An arginine on a strand of the target, a DUF7693 domain-containing protein from Pseudomonas, lies against both a tryptophan and a phenylalanine of the 79-residue helical minibinder that serves as our starting design. All structures and binding effects described here are computed, and none has been measured in a laboratory.

Target sequence: MTATAATVSAREAYQVLKDMALETRVISACAAADDTVSVETDGWRMVLLTQGTVLVGCQHCRSPDGRHGSLDSWQRYGTNPVALMSTWEHAQVERLLSVSQRQLHDTPV

Starting binder: SDYIEEFLRLINSDPELKAAFRALMLEYEDLANASSFSEEAKAVTEPARRILREHGYDGFTDRQVWNGYWFFQADERAQ

A model of the two together, with the target as the first chain:
Amino acid sequence: MTATAATVSAREAYQVLKDMALETRVISACAAADDTVSVETDGWRMVLLTQGTVLVGCQHCRSPDGRHGSLDSWQRYGTNPVALMSTWEHAQVERLLSVSQRQLHDTPV
Amino acid sequence: SDYIEEFLRLINSDPELKAAFRALMLEYEDLANASSFSEEAKAVTEPARRILREHGYDGFTDRQVWNGYWFFQADERAQ
Repeated sequence: MTATAATVSAREAYQVLKDMALETRVISACAAADDTVSVETDGWRMVLLTQGTVLVGCQHCRSPDGRHGSLDSWQRYGTNPVALMSTWEHAQVERLLSVSQRQLHDTPV
Repeated sequence: SDYIEEFLRLINSDPELKAAFRALMLEYEDLANASSFSEEAKAVTEPARRILREHGYDGFTDRQVWNGYWFFQADERAQ
């Protein structure tokens, strides 16, 4: 996918992360795997990069309408979405990921 | 590098591989629709890896196959 209108921008992905921090978008699926946490919120799917409990990046995301964004794509344009987050937004999302992993991990299918 | 992009590009470039993954998605539909990362939800990884191997691909880890498949499902359902 190379068309500009067909991709998710870093600012768009950041807006989803900000909405999660504000809890105006609720995490509906969450799983950790090594240095990643996969999340679903409002039809968005994101693979977030972590170091321990610290959110360090967004590797890939998909919008509900089928557009994709990736760390490689965003770095060509100068930043990744997590770099746009405030200290408070970082702390909030990290907390919510921890809580969601506990709840969703322990829930039977 | 973004293995999810590589995974999706691979499957979308080969109609037989894509058809095999669509069939797999239907076979595991109830389990995958739970949106859970439980051991049952990961059961799709083994046959998905087998399909890839049959088409000459074995360069993805189990986690990468499962995450790639998760995005494949989303794309298919949006169509």

That arginine is target R45, and its partners are W70 and F71 on the binder's fourth helix. Each round makes substitutions in the current lead, the best design so far.

Round 1 combines I4N, S38K and R63Y. Binder I4, in the first helix, rests on target V47 and H60, binder S38 has no stable partner, and binder R63 forms a salt bridge with target D34. The variant is predicted to bind far more weakly and cannot be placed reliably. Losing both a hydrophobic contact and a charge pair could explain this, though the effects cannot be separated.

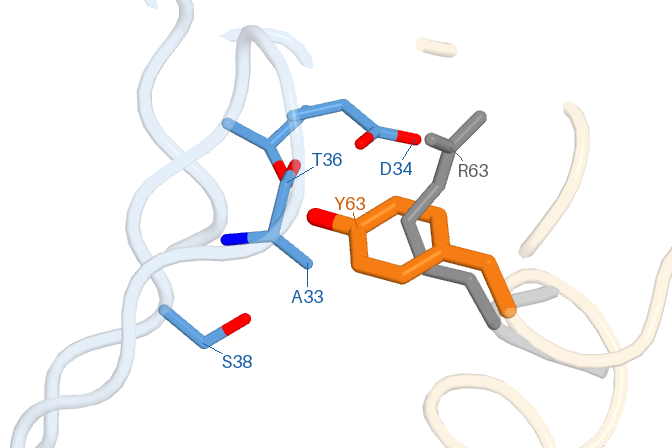
R63Y overlaid on the earlier pose, with the old side chain gray, the new one orange, and target A33, D34, T36 and S38 blue. In every panel, a dashed line is a polar contact in that particular model; the text follows the consensus of the predictions, so the two can differ.

Round 2 tries D2H, S36Y and F37V. Binder D2 contacts target H60, S70 and D72, binder S36 grazes target T107, and binder F37 covers target C30, A31 and S38. The set is predicted to be harmless but no improvement, so it is not kept. In a shifted pose, H2 hydrogen-bonds to target Q59, Y36 meets target A33 and V37 makes little contact, so gains and losses may cancel.

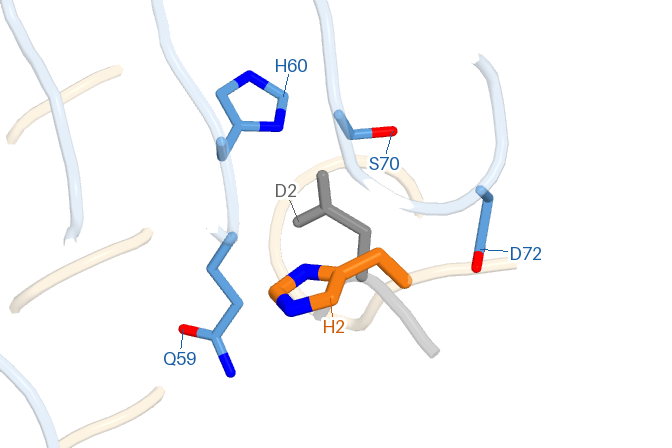
D2H beside target Q59, H60, S70 and D72.

Round 3 makes S1R at the binder's N-terminus, where serine lightly brushes target Q59 and D72. The modelled interface deteriorates, and no dependable pose emerges. The serine's faint contacts do not explain why.

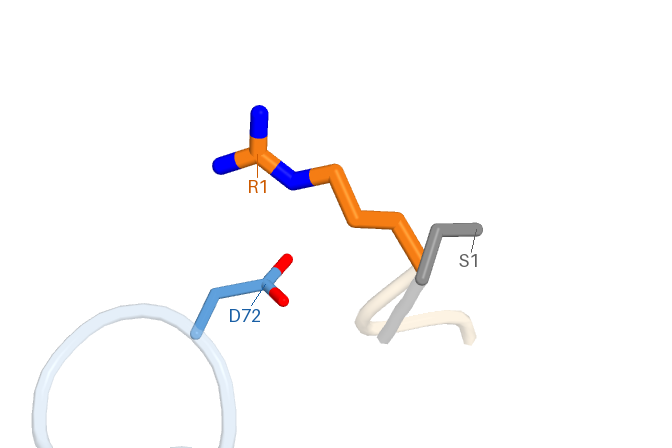
S1R with target D72.

Round 4 introduces Q73E in the fourth helix, where the glutamine only just reaches target R45. This design is predicted to bind much more tightly and becomes the current lead. E73 forms a salt bridge with R45, while hydrogen bonds around the binder's N-terminus rearrange. Glutamate is about the size of glutamine, so the gain probably comes from setting a negative charge beside the arginine.

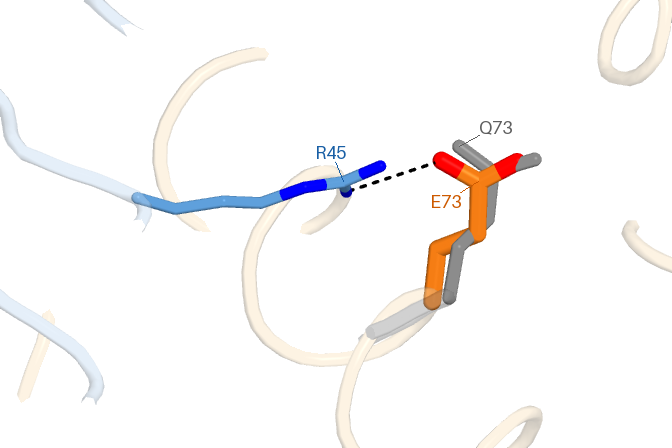
Q73E with target R45.

Round 5 tests W70D. The tryptophan lies across target S38, V39, R45 and V47, with a backbone hydrogen bond to R45. The substitution is predicted to be very harmful, leaving the binder without a credible pose. A short, charged aspartate presumably cannot replace a broad ring spread over the target's strands.

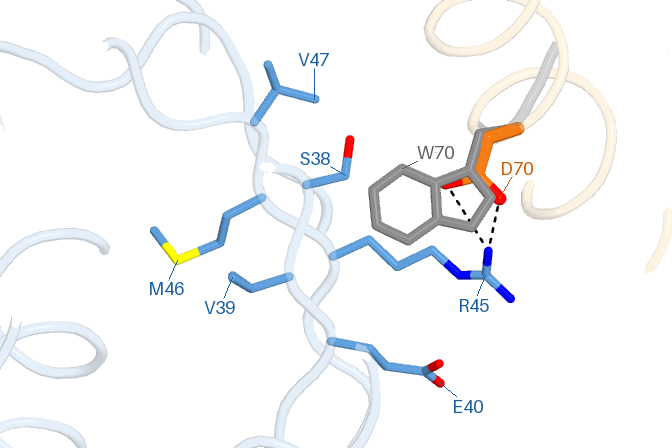
W70D among target S38, V39, E40, R45, M46 and V47.

Round 6 pairs F37L with E39T in the third helix. F37 now touches target A31, S38, D106 and P108, while E39 has no lasting contact. The modelled interface improves, and both substitutions are carried forward. L37 settles on target A29 and A31, and T39 finds no consistent partner. Leucine may fit this small alanine patch better, although removing the glutamate's charge could also contribute.

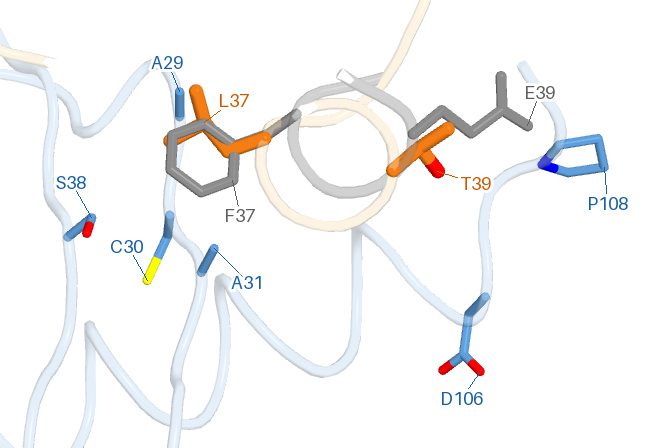
F37L and E39T with target A29, C30, A31, S38, D106 and P108.

Round 7 makes S38V in the same helix, replacing a serine that skims target A31. Binding is predicted to be weaker. The valine sits against target A31 and H105, and new hydrogen bonds appear elsewhere, so the contacts offer no explanation. A more extensive interface need not be a better one.

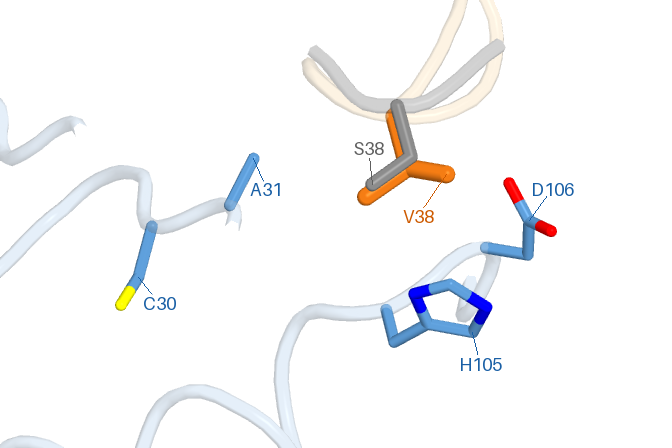
Binder S38V near target C30, A31, H105 and D106.

Round 8 brings together Y3L, S38V and F71D. Binder Y3 leans on target Q59, binder S38 grazes target A31, and F71 nestles among target R45, M46, V47, H60, C61, R62 and H68. The modelled interface deteriorates sharply, with no trustworthy pose. Burying a charge in place of the phenyl ring is a plausible cause, but S38V is unfavorable by itself and Y3L is not tested alone.

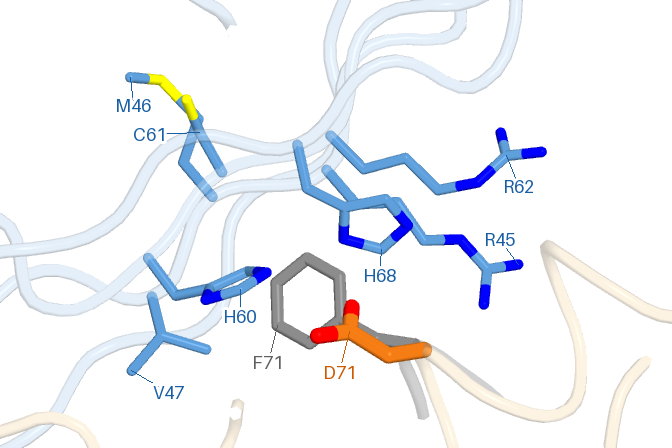
F71D overlaid on the earlier pose, among target R45, M46, V47, H60, C61, R62 and H68.

Round 9 applies L8V and E73Q. Binder L8 has only glancing contact with target H60 and H68, and E73 holds the salt bridge to target R45. The pair is predicted to be very harmful. Neither new side chain keeps a steady contact, and the binder shifts. L8V may share the blame, but the result mirrors round 4 and supports the value of the charge pair.

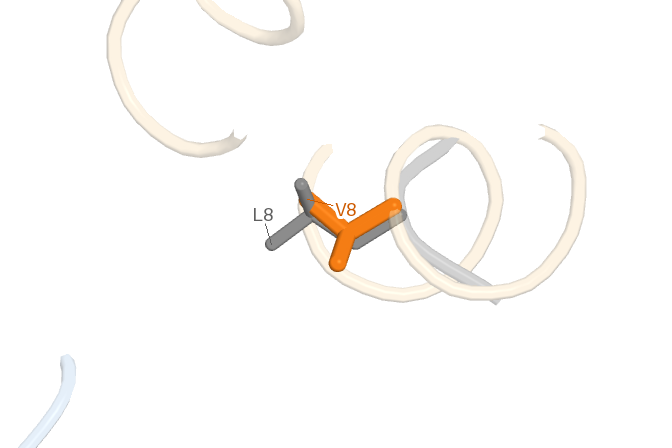
L8V with the old binder overlaid on the new pose and no target residue near enough to draw.

Round 10 couples F71E with A74L. F71 occupies its pocket between target R45 and H60, while A74 sits against target R45 and R62. Far weaker binding is predicted, and the binder's placement is uncertain. As in round 8, an acid probably substitutes poorly for the ring despite the nearby arginines, and the leucine may add crowding.

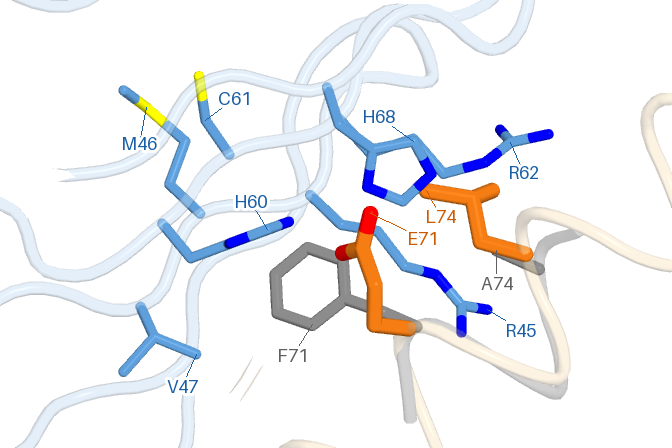
F71E and A74L overlaid on the earlier pose, with target R45, M46, V47, H60, C61, R62 and H68.

Round 11 examines N67M in the fourth helix, where the asparagine rests on target V47. The substitution is predicted to be harmful. Methionine keeps that contact, but binder I4 loses its own with V47. The longer side chain may disturb its neighbors, and it lacks the amide that hydrogen-bonds to target S38 in some earlier models.

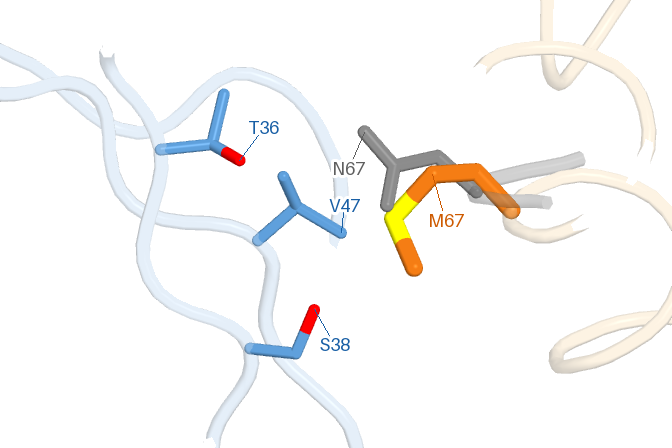
N67M with target T36, S38 and V47.

Round 12 makes A74Y alone, at the alanine lying against target R45 and R62. The variant is predicted to bind more weakly. Tyrosine still touches both arginines and adds a hydrogen bond to the backbone of target G43, but the alanine's backbone hydrogen bond to R62 is gone. A small residue may be what lets the helix approach closely here.

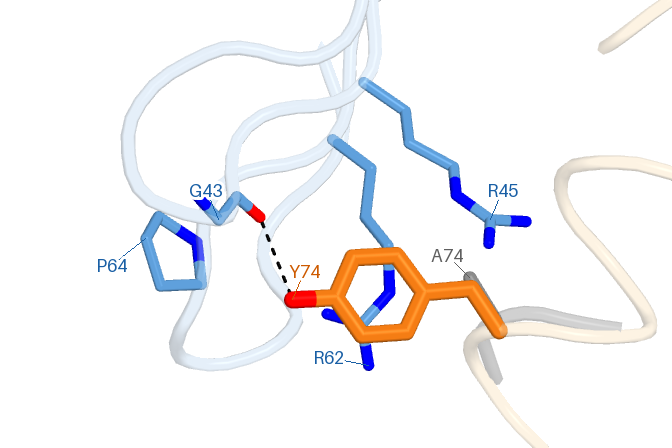
A74Y with target G43, R45, R62 and P64.

Round 13 joins S38E to F71Y. Binder S38 makes marginal contact with target A31, and F71 is enclosed by its pocket. The modelled interface deteriorates greatly, and no reliable pose is found. The pocket may lack room for even an added hydroxyl, though the glutamate could also be responsible, since position 38 takes valine badly too.

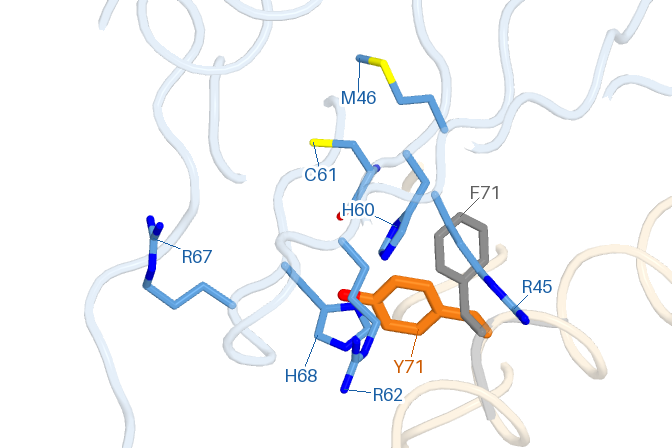
F71Y overlaid on the earlier pose, with target R45, M46, H60, C61, R62, R67 and H68.

Round 14 combines I11V, A34T and R63S. Binder I11 has no regular target contact, A34 brushes target V109, and R63 forms salt bridges with target D34 and D35. Together the substitutions are predicted to be helpful, and all three enter the current lead. V11 and T34 make no steady contact, while S63 lies against target A33 and hydrogen-bonds to D34. Binder W66 also gains a hydrogen bond to target S38. Exposed salt bridges often contribute little, and serine may let the helix seat better, but its share of the gain is not isolated.

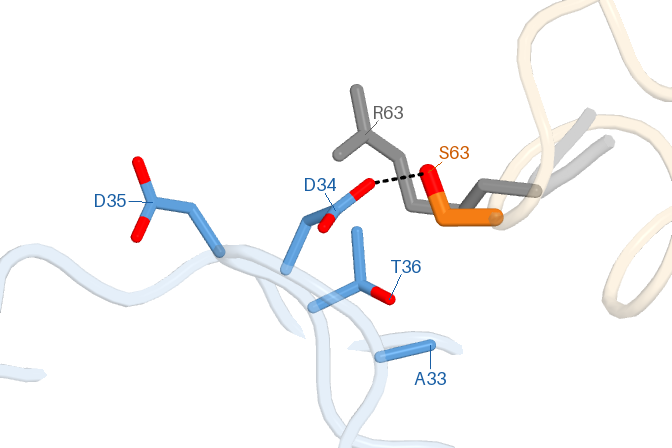
R63S with target A33, D34, D35 and T36.

Round 15 tries T39E and N67I. In the current lead, T39 hydrogen-bonds to target D106, and N67 bonds to target T36 and S38 while touching V47. This variant is predicted to bind more weakly. E39 has no stable partner, and I67 retains only the V47 contact. The lost hydrogen bonds are the likely cost, consistent with methionine's showing at position 67.

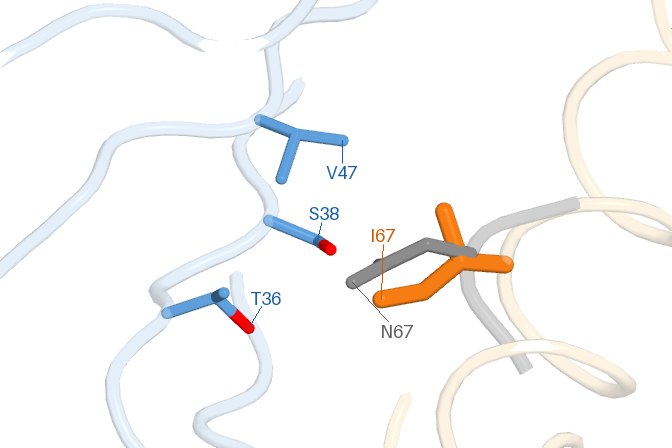
N67I with target T36, S38 and V47.

Round 16 makes L37F, S63R and A74L. L37 covers target A29, C30 and A31, S63 engages target A33 and D34, and A74 adjoins target R45 and R62. The combination is predicted to be very harmful. The pose moves, leaving F37 in weak contact, and although R63 regains its salt bridges, L74 lacks the backbone hydrogen bond to R62. Undoing two earlier substitutions and enlarging position 74 may each contribute.

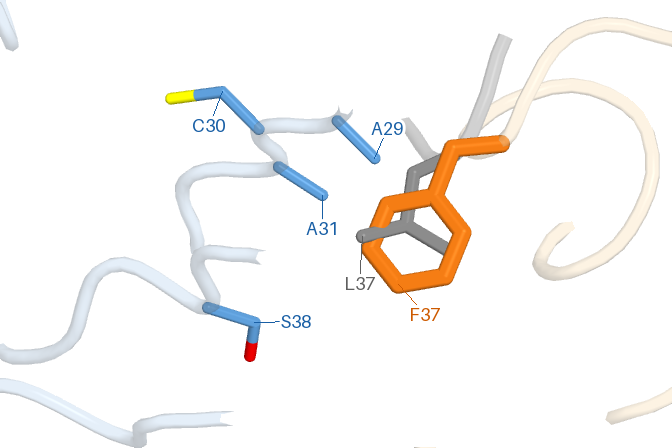
L37F with target A29, C30, A31 and S38.

The best design overall is the lead from round 14. It carries I11V, A34T, F37L, E39T, R63S and Q73E, has a confidently modelled interface, and is predicted to bind much more tightly than the starting binder.

Final binder: SDYIEEFLRLVNSDPELKAAFRALMLEYEDLANTSSLSTEAKAVTEPARRILREHGYDGFTDSQVWNGYWFFEADERAQ

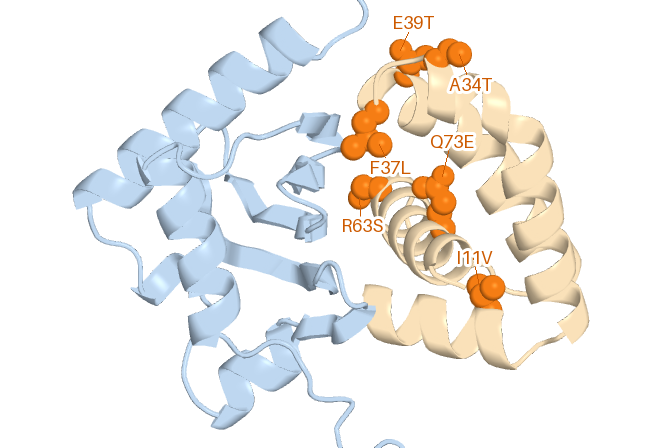
The final complex, with the target pale blue, the binder pale orange and side chains that differ from the start as orange spheres.

For this target, the predictions favor a binder anchored by its fourth helix, with tryptophan at 70 across the strands, phenylalanine at 71 in the pocket, and a small alanine at 74. Glutamate at 73, paired with target R45, is the best-supported gain. Hydrogen-bonding asparagine is preferred at 67. Leucine at 37, threonine at 39 and serine at 63 are also favored, though only as parts of combined substitutions. The predictions argue against acids in place of the aromatic anchors, bulk at 74, hydrophobic replacements at 67, arginine at 1, larger residues at binder position 38, and giving up the negative charge beside target R45.